# Side-chain changes in a nanobody against ribosomal protein uS11

This site on bacterial small ribosomal subunit protein uS11 poses a mixed chemical problem. Its β-strands expose aromatic and aliphatic side chains among hydroxyl groups, while nearby loops and helices carry charges. A binder must cover the nonpolar surface without leaving buried polar groups unpaired.

Target sequence: MTDKAQKSKLGKVYISASFNNTLVTVTNDKGDAISWGSSGSVGFKGTRKSTPFAATTAVEKVIKKAKENGVEEVEIYVKGPGPGRDAALRAIRASGVRISQIADVTPMPHNGPRPKKKRRV

Starting nanobody sequence: QWQLVESGGGLVQAGGSLRLSCTASGFTFSKALFGWYRQTAGNEREWVAFISTIGDTEYADSVKGRFTISRDNAKNTVYLQMNSLKPEDTAVYYCAAIVIRNYVNNQYWGQGTPVTVSS

Backbone model:
């Protein structure tokens, strides 16, 4: 009973979407890992690891495992502008878990917002 | 100050066994997930095995039943027991740690330990 991860209806999803890979980890509310995956761990290689499809596949695997372990609701922490970012978020929404929070933890540019904010062409 | 140091690689005949070790420092070992990867010349690193903070394991299909990943939190060490080795297992083996810090997944790598399996 106490020798495995405590079941929790609340999970925390950590996504790092880089240009080369999408890494996803789900933990319970104590920080114990429930499931773990990346674009590479589901069989994608080379530039295919950075595709939206590879990210979707990795998230589907990770979230399925989390649901099997009782997760019904998630807080999501996402980093990076990589091509798998939006695909990962869409895959979590499609999985049927309730999303209580999405936080973008990508570091802010040191020069602040880009000048394009004043665009009028 | 993060360090992962692999050891235990070497030359072994097909059908033999090796045990790789990965000693970690510079973070709280019990809160990290660990994996083993391998890389052959001219190819990308290939995932081999993962172990969670509480000891749950996963393996690539190519090594299931032959390799066992384990961890000893008291020794800050992760192991890869490799049995029934094949020439196709020849690679540089890398230990990787995944640490969640400030809500971000961070991945760290060792320098690698070479394994050669002769026929």
């Amino acid at each position: 009973m106490t020798d495995k991860a405590q079941k929790s209806k609340l999970g925390k999803v950590y996504i790092s979407a880089s240009f080369n890979n999408t890494l996803v980890t789900v933990t319970n509310d104590k920080g114990d890992a429930i499931s773990w995956g990346s674009s590479g761990s589901v069989g994608f290689k080379g530039t295919r690891k950075s595709t939206p499809f590879a990210a979707t596949t990795a998230v589907e695997k990770v979230i399925k495992k989390a649901k099997e372990n009782g997760v019904e609701e998630v807080e999501i922490y996402v980093k990076g502008p990589g091509p798998g970012r939006d695909a990962a978020l869409r895959a979590i929404r499609a999985s049927g878990v309730r999303i209580s929070q999405i936080a973008d933890v990508t570091p802010m540019p040191h020069n602040g917002p880009r000048p394009k904010k004043k665009r009028r062409v | 100050q993060w360090q992962l140091v692999e050891s235990g690689g070497g030359l072994v005949q097909a059908g033999g066994s090796l045990r790789l070790s990965c000693t970690a420092s510079g973070f709280t070992f019990s809160k990290a997930l660990f994996g083993w990867y391998r890389q052959t010349a001219g190819n990308e690193r290939e995932w081999v095995a993962f172990i969670s903070t509480i000891g749950d394991t996963e393996y690539a299909d190519s090594v299931k039943g032959r390799f066992t990943i384990s961890r000893d939190n008291a020794k800050n060490t992760v192991y890869l027991q490799m049995n029934s080795l094949k020439p196709e297992d020849t690679a540089v083996y890398y230990c990787a740690a995944i640490v969640i810090r400030n809500y971000v997944n961070n991945q760290y790598w060792g320098q690698g330990t070479p394994v050669t399996v002769s026929s």

All structures and outcomes here are computed predictions, and no binding has been measured. Residues are numbered sequentially along each chain, not by an antibody scheme. Each variant is built on and compared with the working design, the best design up to that point.

## 1. S52F and N105E

For the S52F/N105E variant, we'd expect weaker binding than for the starting design. Originally, CDR2 Ser52 grazes target Ala33, while CDR3 Asn105 hydrogen-bonds with target Tyr14, Ser16 and Thr25 and rests against Leu23. The variant cannot be placed reliably on the target, so its contacts are unknown and neither change can be singled out. The starting design remains the working design.

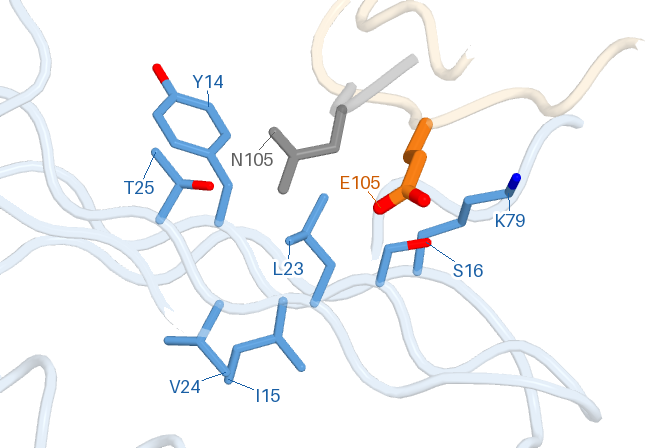
N105E near target Tyr14, Ser16 and Thr25, with the old side chain gray, the new one orange and target residues blue. Each close-up shows one of several predicted models, with close polar atoms joined by dashes; only those that persist from model to model count as bonds in the text.

## 2. T53A

The predicted effect of T53A on affinity is strongly beneficial. In CDR2, Thr53 hydrogen-bonds to the backbone of target Ala33. Alanine instead lies against target Asp32 and Ala33 and bonds with the latter backbone to backbone.

The nanobody shifts, and its Lys31 gains a salt bridge to target Asp32 and a backbone hydrogen bond to Ala33. Binder Leu33 reaches target Ser35, while binder Ile98 leaves target Leu23. The smaller side chain plausibly lets the backbones approach more closely. T53A is carried forward.

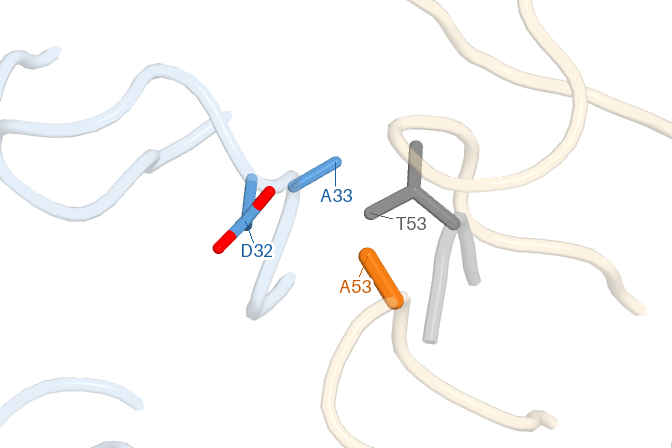
T53A beside target Asp32 and Ala33.

## 3. I100M

The I100M variant's affinity is estimated to be close to that of the working design. CDR3 Ile100 covers target Tyr14 and Thr25, and the longer methionine also reaches Thr27. Other contacts trade off: binder Asp56, for example, gains a salt bridge to target Lys65 but loses its hydrogen bond to Asn69. Methionine appears to be an adequate nonpolar substitute, and Ile100 stays.

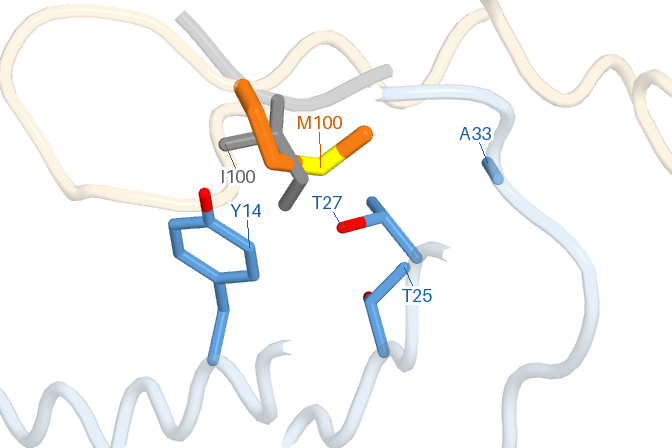
I100M with target Tyr14, Thr25 and Thr27.

## 4. I98Y and Q107L

Together, I98Y and Q107L seem to do little to predicted binding. In CDR3, Ile98 touches target Thr25 and Trp36, whereas tyrosine keeps only Trp36. Binder Gln107 skims that tryptophan, and leucine finds no lasting partner. Elsewhere, binder Asn105 gains contact with target Tyr14, and binder Asp56 again exchanges target Asn69 for Lys65. Gains and losses may cancel. Neither change is kept.

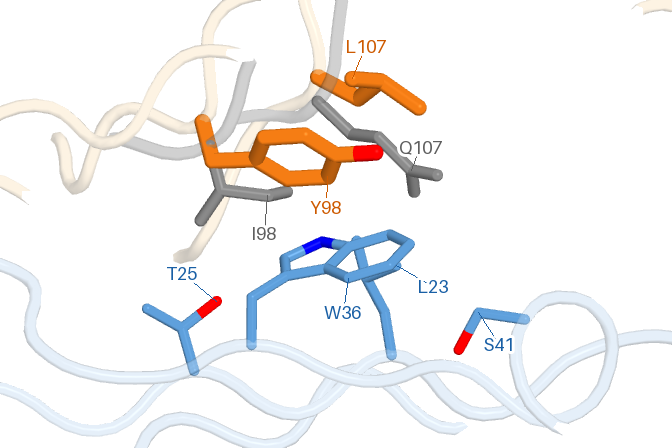
I98Y and Q107L near target Leu23, Thr25 and Trp36.

## 5. F34M

Against the target, F34M is predicted to make a better binder. Neither phenylalanine nor methionine at this CDR1 position makes sustained contact with uS11. However, binder Lys31 now meets target Gly31, and binder Asn105 adds contact with target Tyr14 and a hydrogen bond to the Leu23 backbone. Binder Asp56 loses its bond to target Asn69. The benefit is presumably indirect, perhaps through the packing that supports the loops. F34M joins the working design.

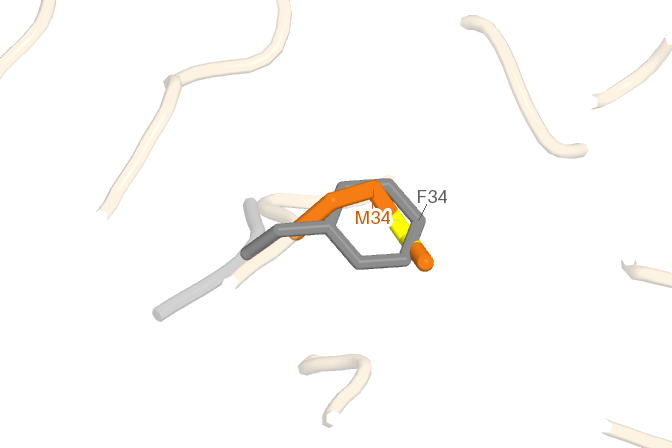
F34M, with no target residue near enough to be drawn.

## 6. A32V and I98L

In modelled binding, the A32V/I98L variant is impaired. CDR1 position 32 only brushes target Ala33 with either side chain. In CDR3, Leu98 keeps target Trp36 but trades Thr25 for Leu23. Hydrogen bonds to target Ser16 and Asn69 are gained elsewhere, so the contacts do not readily explain the decline. Both changes are dropped.

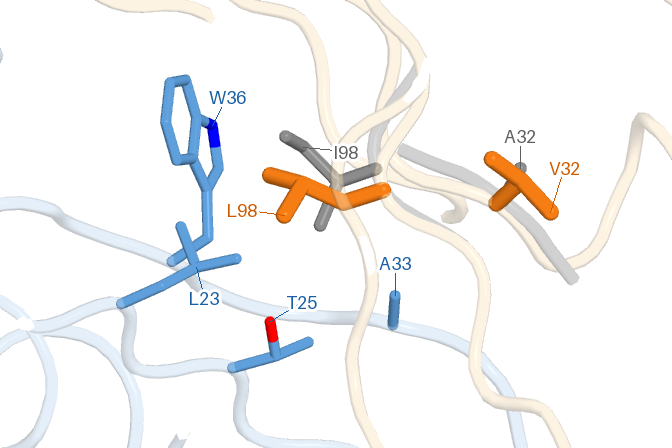
A32V and I98L with target Leu23, Thr25, Ala33 and Trp36.

## 7. K31R

For the K31R variant, we'd expect binding on par with the working design's. CDR1 Lys31 hydrogen-bonds to the target backbone at Lys30 and Ala33, touches Gly31 and forms a salt bridge with Asp32. Arginine preserves all of this and adds packing against Asp32, suggesting that either long, positive side chain suits this loop. Lys31 is retained.

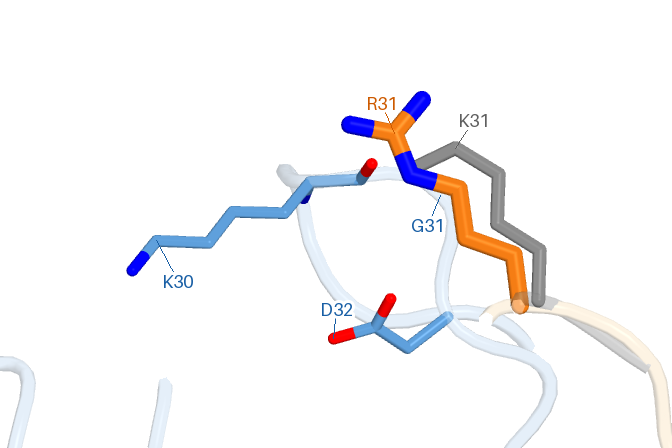
K31R beside target Lys30, Gly31 and Asp32.

## 8. Y103L

No appreciable effect on affinity is expected from Y103L. CDR3 Tyr103 rests on target Tyr77 and Val105, and leucine keeps both while also reaching Tyr14. The ring and hydroxyl therefore appear dispensable for covering this nonpolar patch. The working design stays as it is.

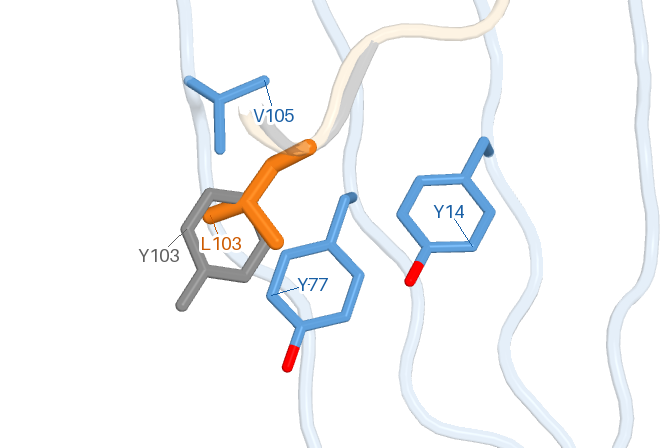
Y103L with target Tyr14, Tyr77 and Val105.

## 9. L33I and V104Y

The L33I/V104Y variant's estimated affinity is similar to the working design's. CDR1 Leu33 contacts target Ser35, and isoleucine adds Ala33 and Trp36. CDR3 Val104 contacts target Lys79, and tyrosine extends to target Val105 and Pro107, hydrogen-bonding to the Val105 backbone. Meanwhile, binder Asn105 loses its packing against target Tyr14 and a hydrogen bond to Ser16, which may offset the wider coverage. Neither change is adopted.

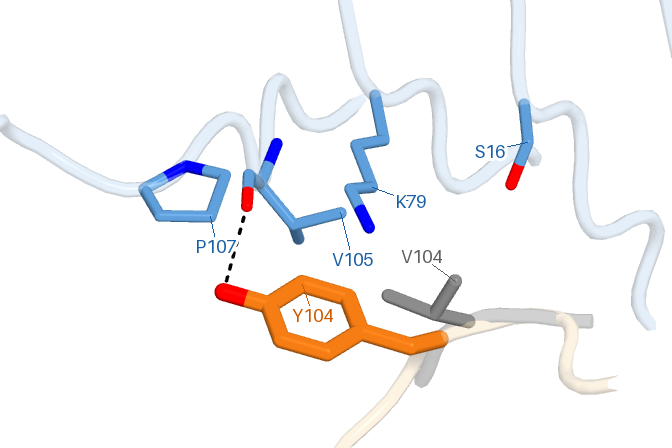
V104Y near target Lys79, Val105 and Pro107.

## 10. L33K

The L33K change seems to hurt predicted binding badly. Leucine lies against target Ser35, whereas lysine lies against Trp36, and binder Asn105 loses a hydrogen bond to target Ser16. The likely cost is partly burying a charge beside an aromatic ring with no acidic partner. Leu33 stays.

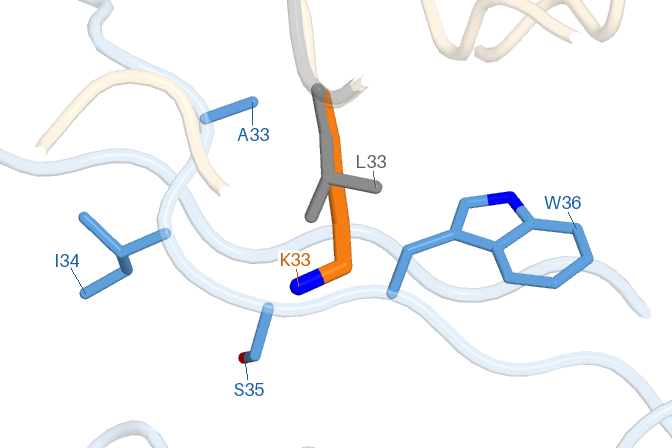
L33K beside target Ala33, Ile34, Ser35 and Trp36.

## 11. K31L and N105H

Against the target, K31L with N105H is predicted to make a much worse binder. Binder Leu31 keeps the backbone bond to target Ala33 and touches Asp32, but forfeits lysine's salt bridge and its contacts with target Lys30 and Gly31. Binder His105 covers more of the strands than asparagine and still bonds to target Tyr14 and Thr25, but no longer to Ser16 or the Leu23 backbone. Both positions lose polar interactions, and this variant alone cannot apportion the cost. Both changes are discarded.

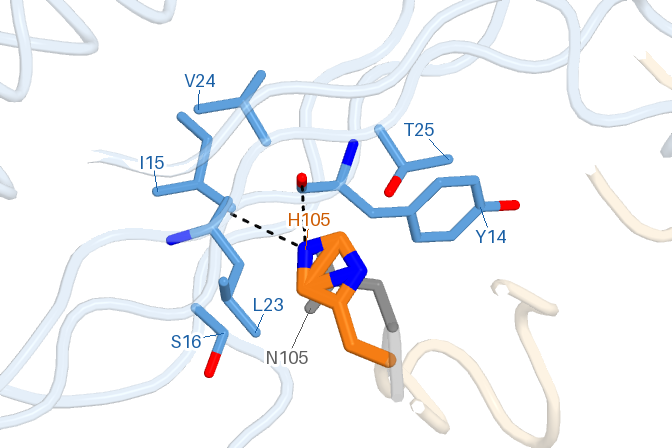
N105H with target Tyr14, Ser16, Leu23, Val24 and Thr25.

## 12. S52V and D56N

In computed binding, the S52V/D56N variant is impaired. In CDR2, Val52 touches target Ile34 as serine does. Binder Asp56 lies at the fringe of target Lys65 and Asn69, and asparagine keeps only the faint Asn69 contact. Binder Trp47 gains target Ser41, while binder Leu33 loses target Ser35. Removing a negative charge near lysine or adding bulk at position 52 could be responsible, but the contacts do not settle this. Neither change is kept.

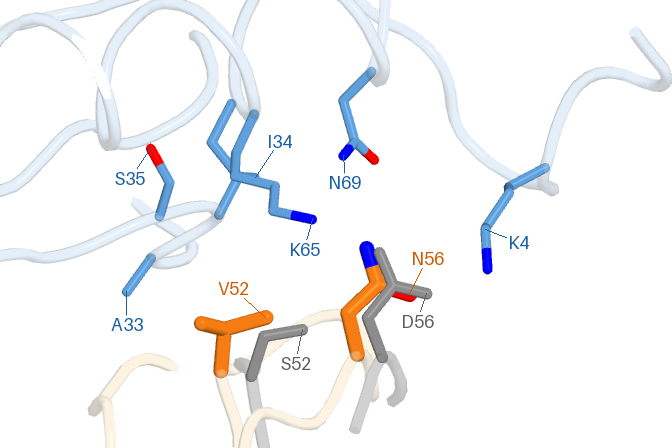
S52V and D56N near target Ile34, Lys65 and Asn69.

## 13. N105H

For N105H alone, we'd expect weaker binding than for the working design. Histidine here contacts target Leu23 and Trp36 and hydrogen-bonds to Thr25 and Trp36, giving up asparagine's bonds to Tyr14, Ser16 and Leu23. The ring apparently cannot reproduce the geometry of the small amide. The decline is milder than in variant 11, suggesting that K31L carries a cost of its own there. Asn105 stays.

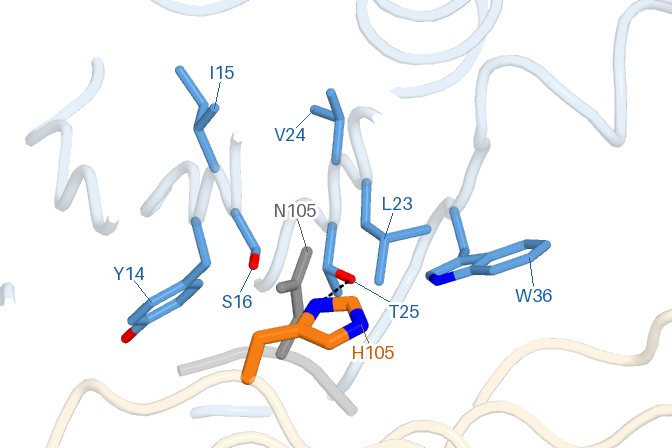
N105H with target Tyr14, Leu23, Thr25 and Trp36.

## 14. I54N and Y103R

The predicted effect of I54N with Y103R on affinity is beneficial. CDR2 Ile54 leans on target Ile34, whereas asparagine hydrogen-bonds to target Asn69. CDR3 Arg103 keeps tyrosine's contacts with target Tyr77 and Val105, probably through its aliphatic stem.

Framework Trp47 now touches target Trp36, and framework Glu58 hydrogen-bonds to it. Binder Leu33 moves from target Ser35 to Ala33. The new hydrogen bonds and fuller coverage of the tryptophan may explain the gain, although neither change is tested alone. Both are carried forward.

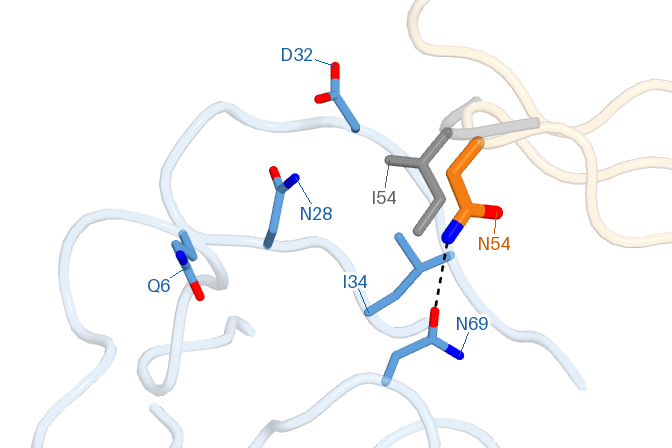
I54N near target Asp32, Ile34 and Asn69.

## 15. N105I

The N105I variant's affinity is estimated to be lower than that of the working design. There, binder Asn105 hydrogen-bonds to the target backbone at Tyr14, Ser16 and Leu23 and to the hydroxyls of Ser16 and Thr25. Isoleucine covers the same strands but makes none of these bonds, probably leaving polar groups unpaired. The newly gained contacts with target Trp36 and Asn69 also disappear. Asn105 is retained.

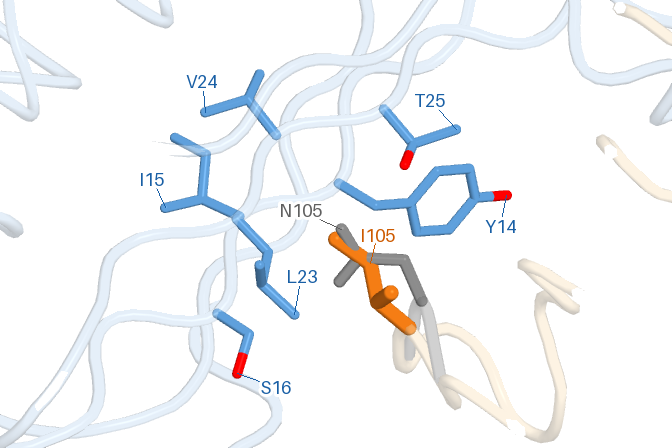
N105I with target Tyr14, Ser16, Leu23 and Thr25.

## 16. I100L

The I100L change seems to hurt predicted binding severely. Binder Ile100 spans target Tyr14, Thr25 and Thr27, whereas leucine misses Thr25. Binder Asn54, Asp56 and Glu58 also lose their polar links to target Asn69, Lys65 and Trp36, respectively. Methionine, tolerated in an earlier working design, keeps the Thr25 contact, so leucine's branching may fit poorly and unsettle the wider interface. Ile100 stays.

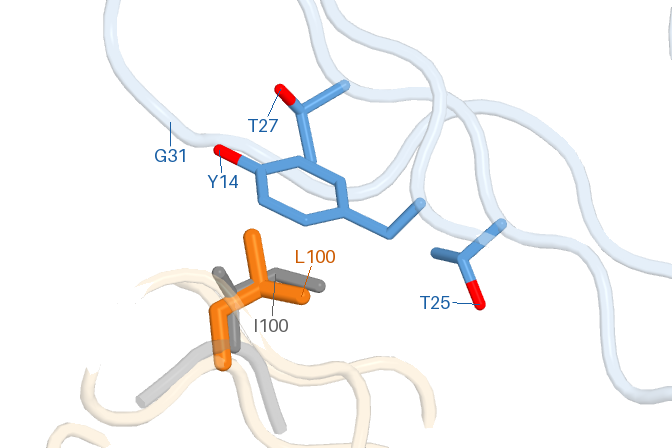
I100L with target Tyr14, Thr25 and Thr27.

## The final design and what uS11 asks of a binder

The best design is variant 14, which carries F34M, T53A, I54N and Y103R. It is predicted to bind far better than the starting nanobody, and its interface is modelled with confidence.

Final sequence: QWQLVESGGGLVQAGGSLRLSCTASGFTFSKALMGWYRQTAGNEREWVAFISANGDTEYADSVKGRFTISRDNAKNTVYLQMNSLKPEDTAVYYCAAIVIRNRVNNQYWGQGTPVTVSS

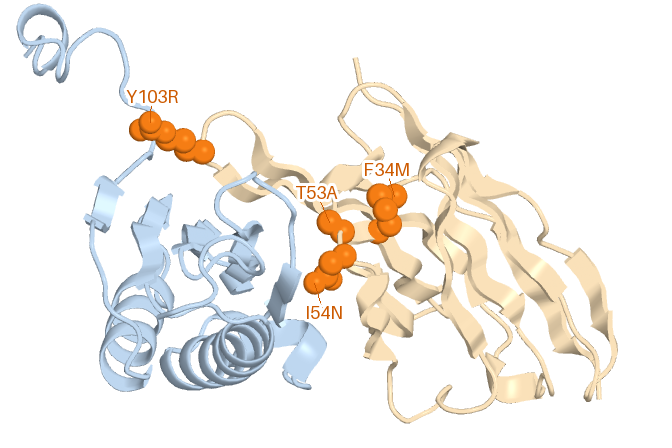
The final complex, with the target pale blue, the binder pale orange and side chains that differ from the start as orange spheres.

On the target's strands, the predictions favor a small amide among well-fitted nonpolar side chains. Binder Asn105 pairs with backbone and hydroxyl groups, while binder Ile100 covers target Tyr14, Thr25 and Thr27. Binder Leu33, Trp47, Phe50 and Ile98 surround target Trp36.

At the target's Lys30–Ala33 loop, they favor a small residue at binder position 53 and lysine or arginine at 31. Methionine is preferred to phenylalanine at 34, apparently indirectly, and binder Asn54 and Arg103 are favored as a pair. In the final model, binder Glu44, Asp56 and Glu58 meet target Lys49, Lys65 and Lys61, respectively. Binder position 103 accepts varied side chains that maintain its packing.

The predictions disfavor lysine at binder position 33, leucine at 100, histidine or isoleucine at 105 and, probably, loss of the positive charge at 31. Overall, they favor preserving hydrogen-bond geometry and side-chain fit over simply covering more surface.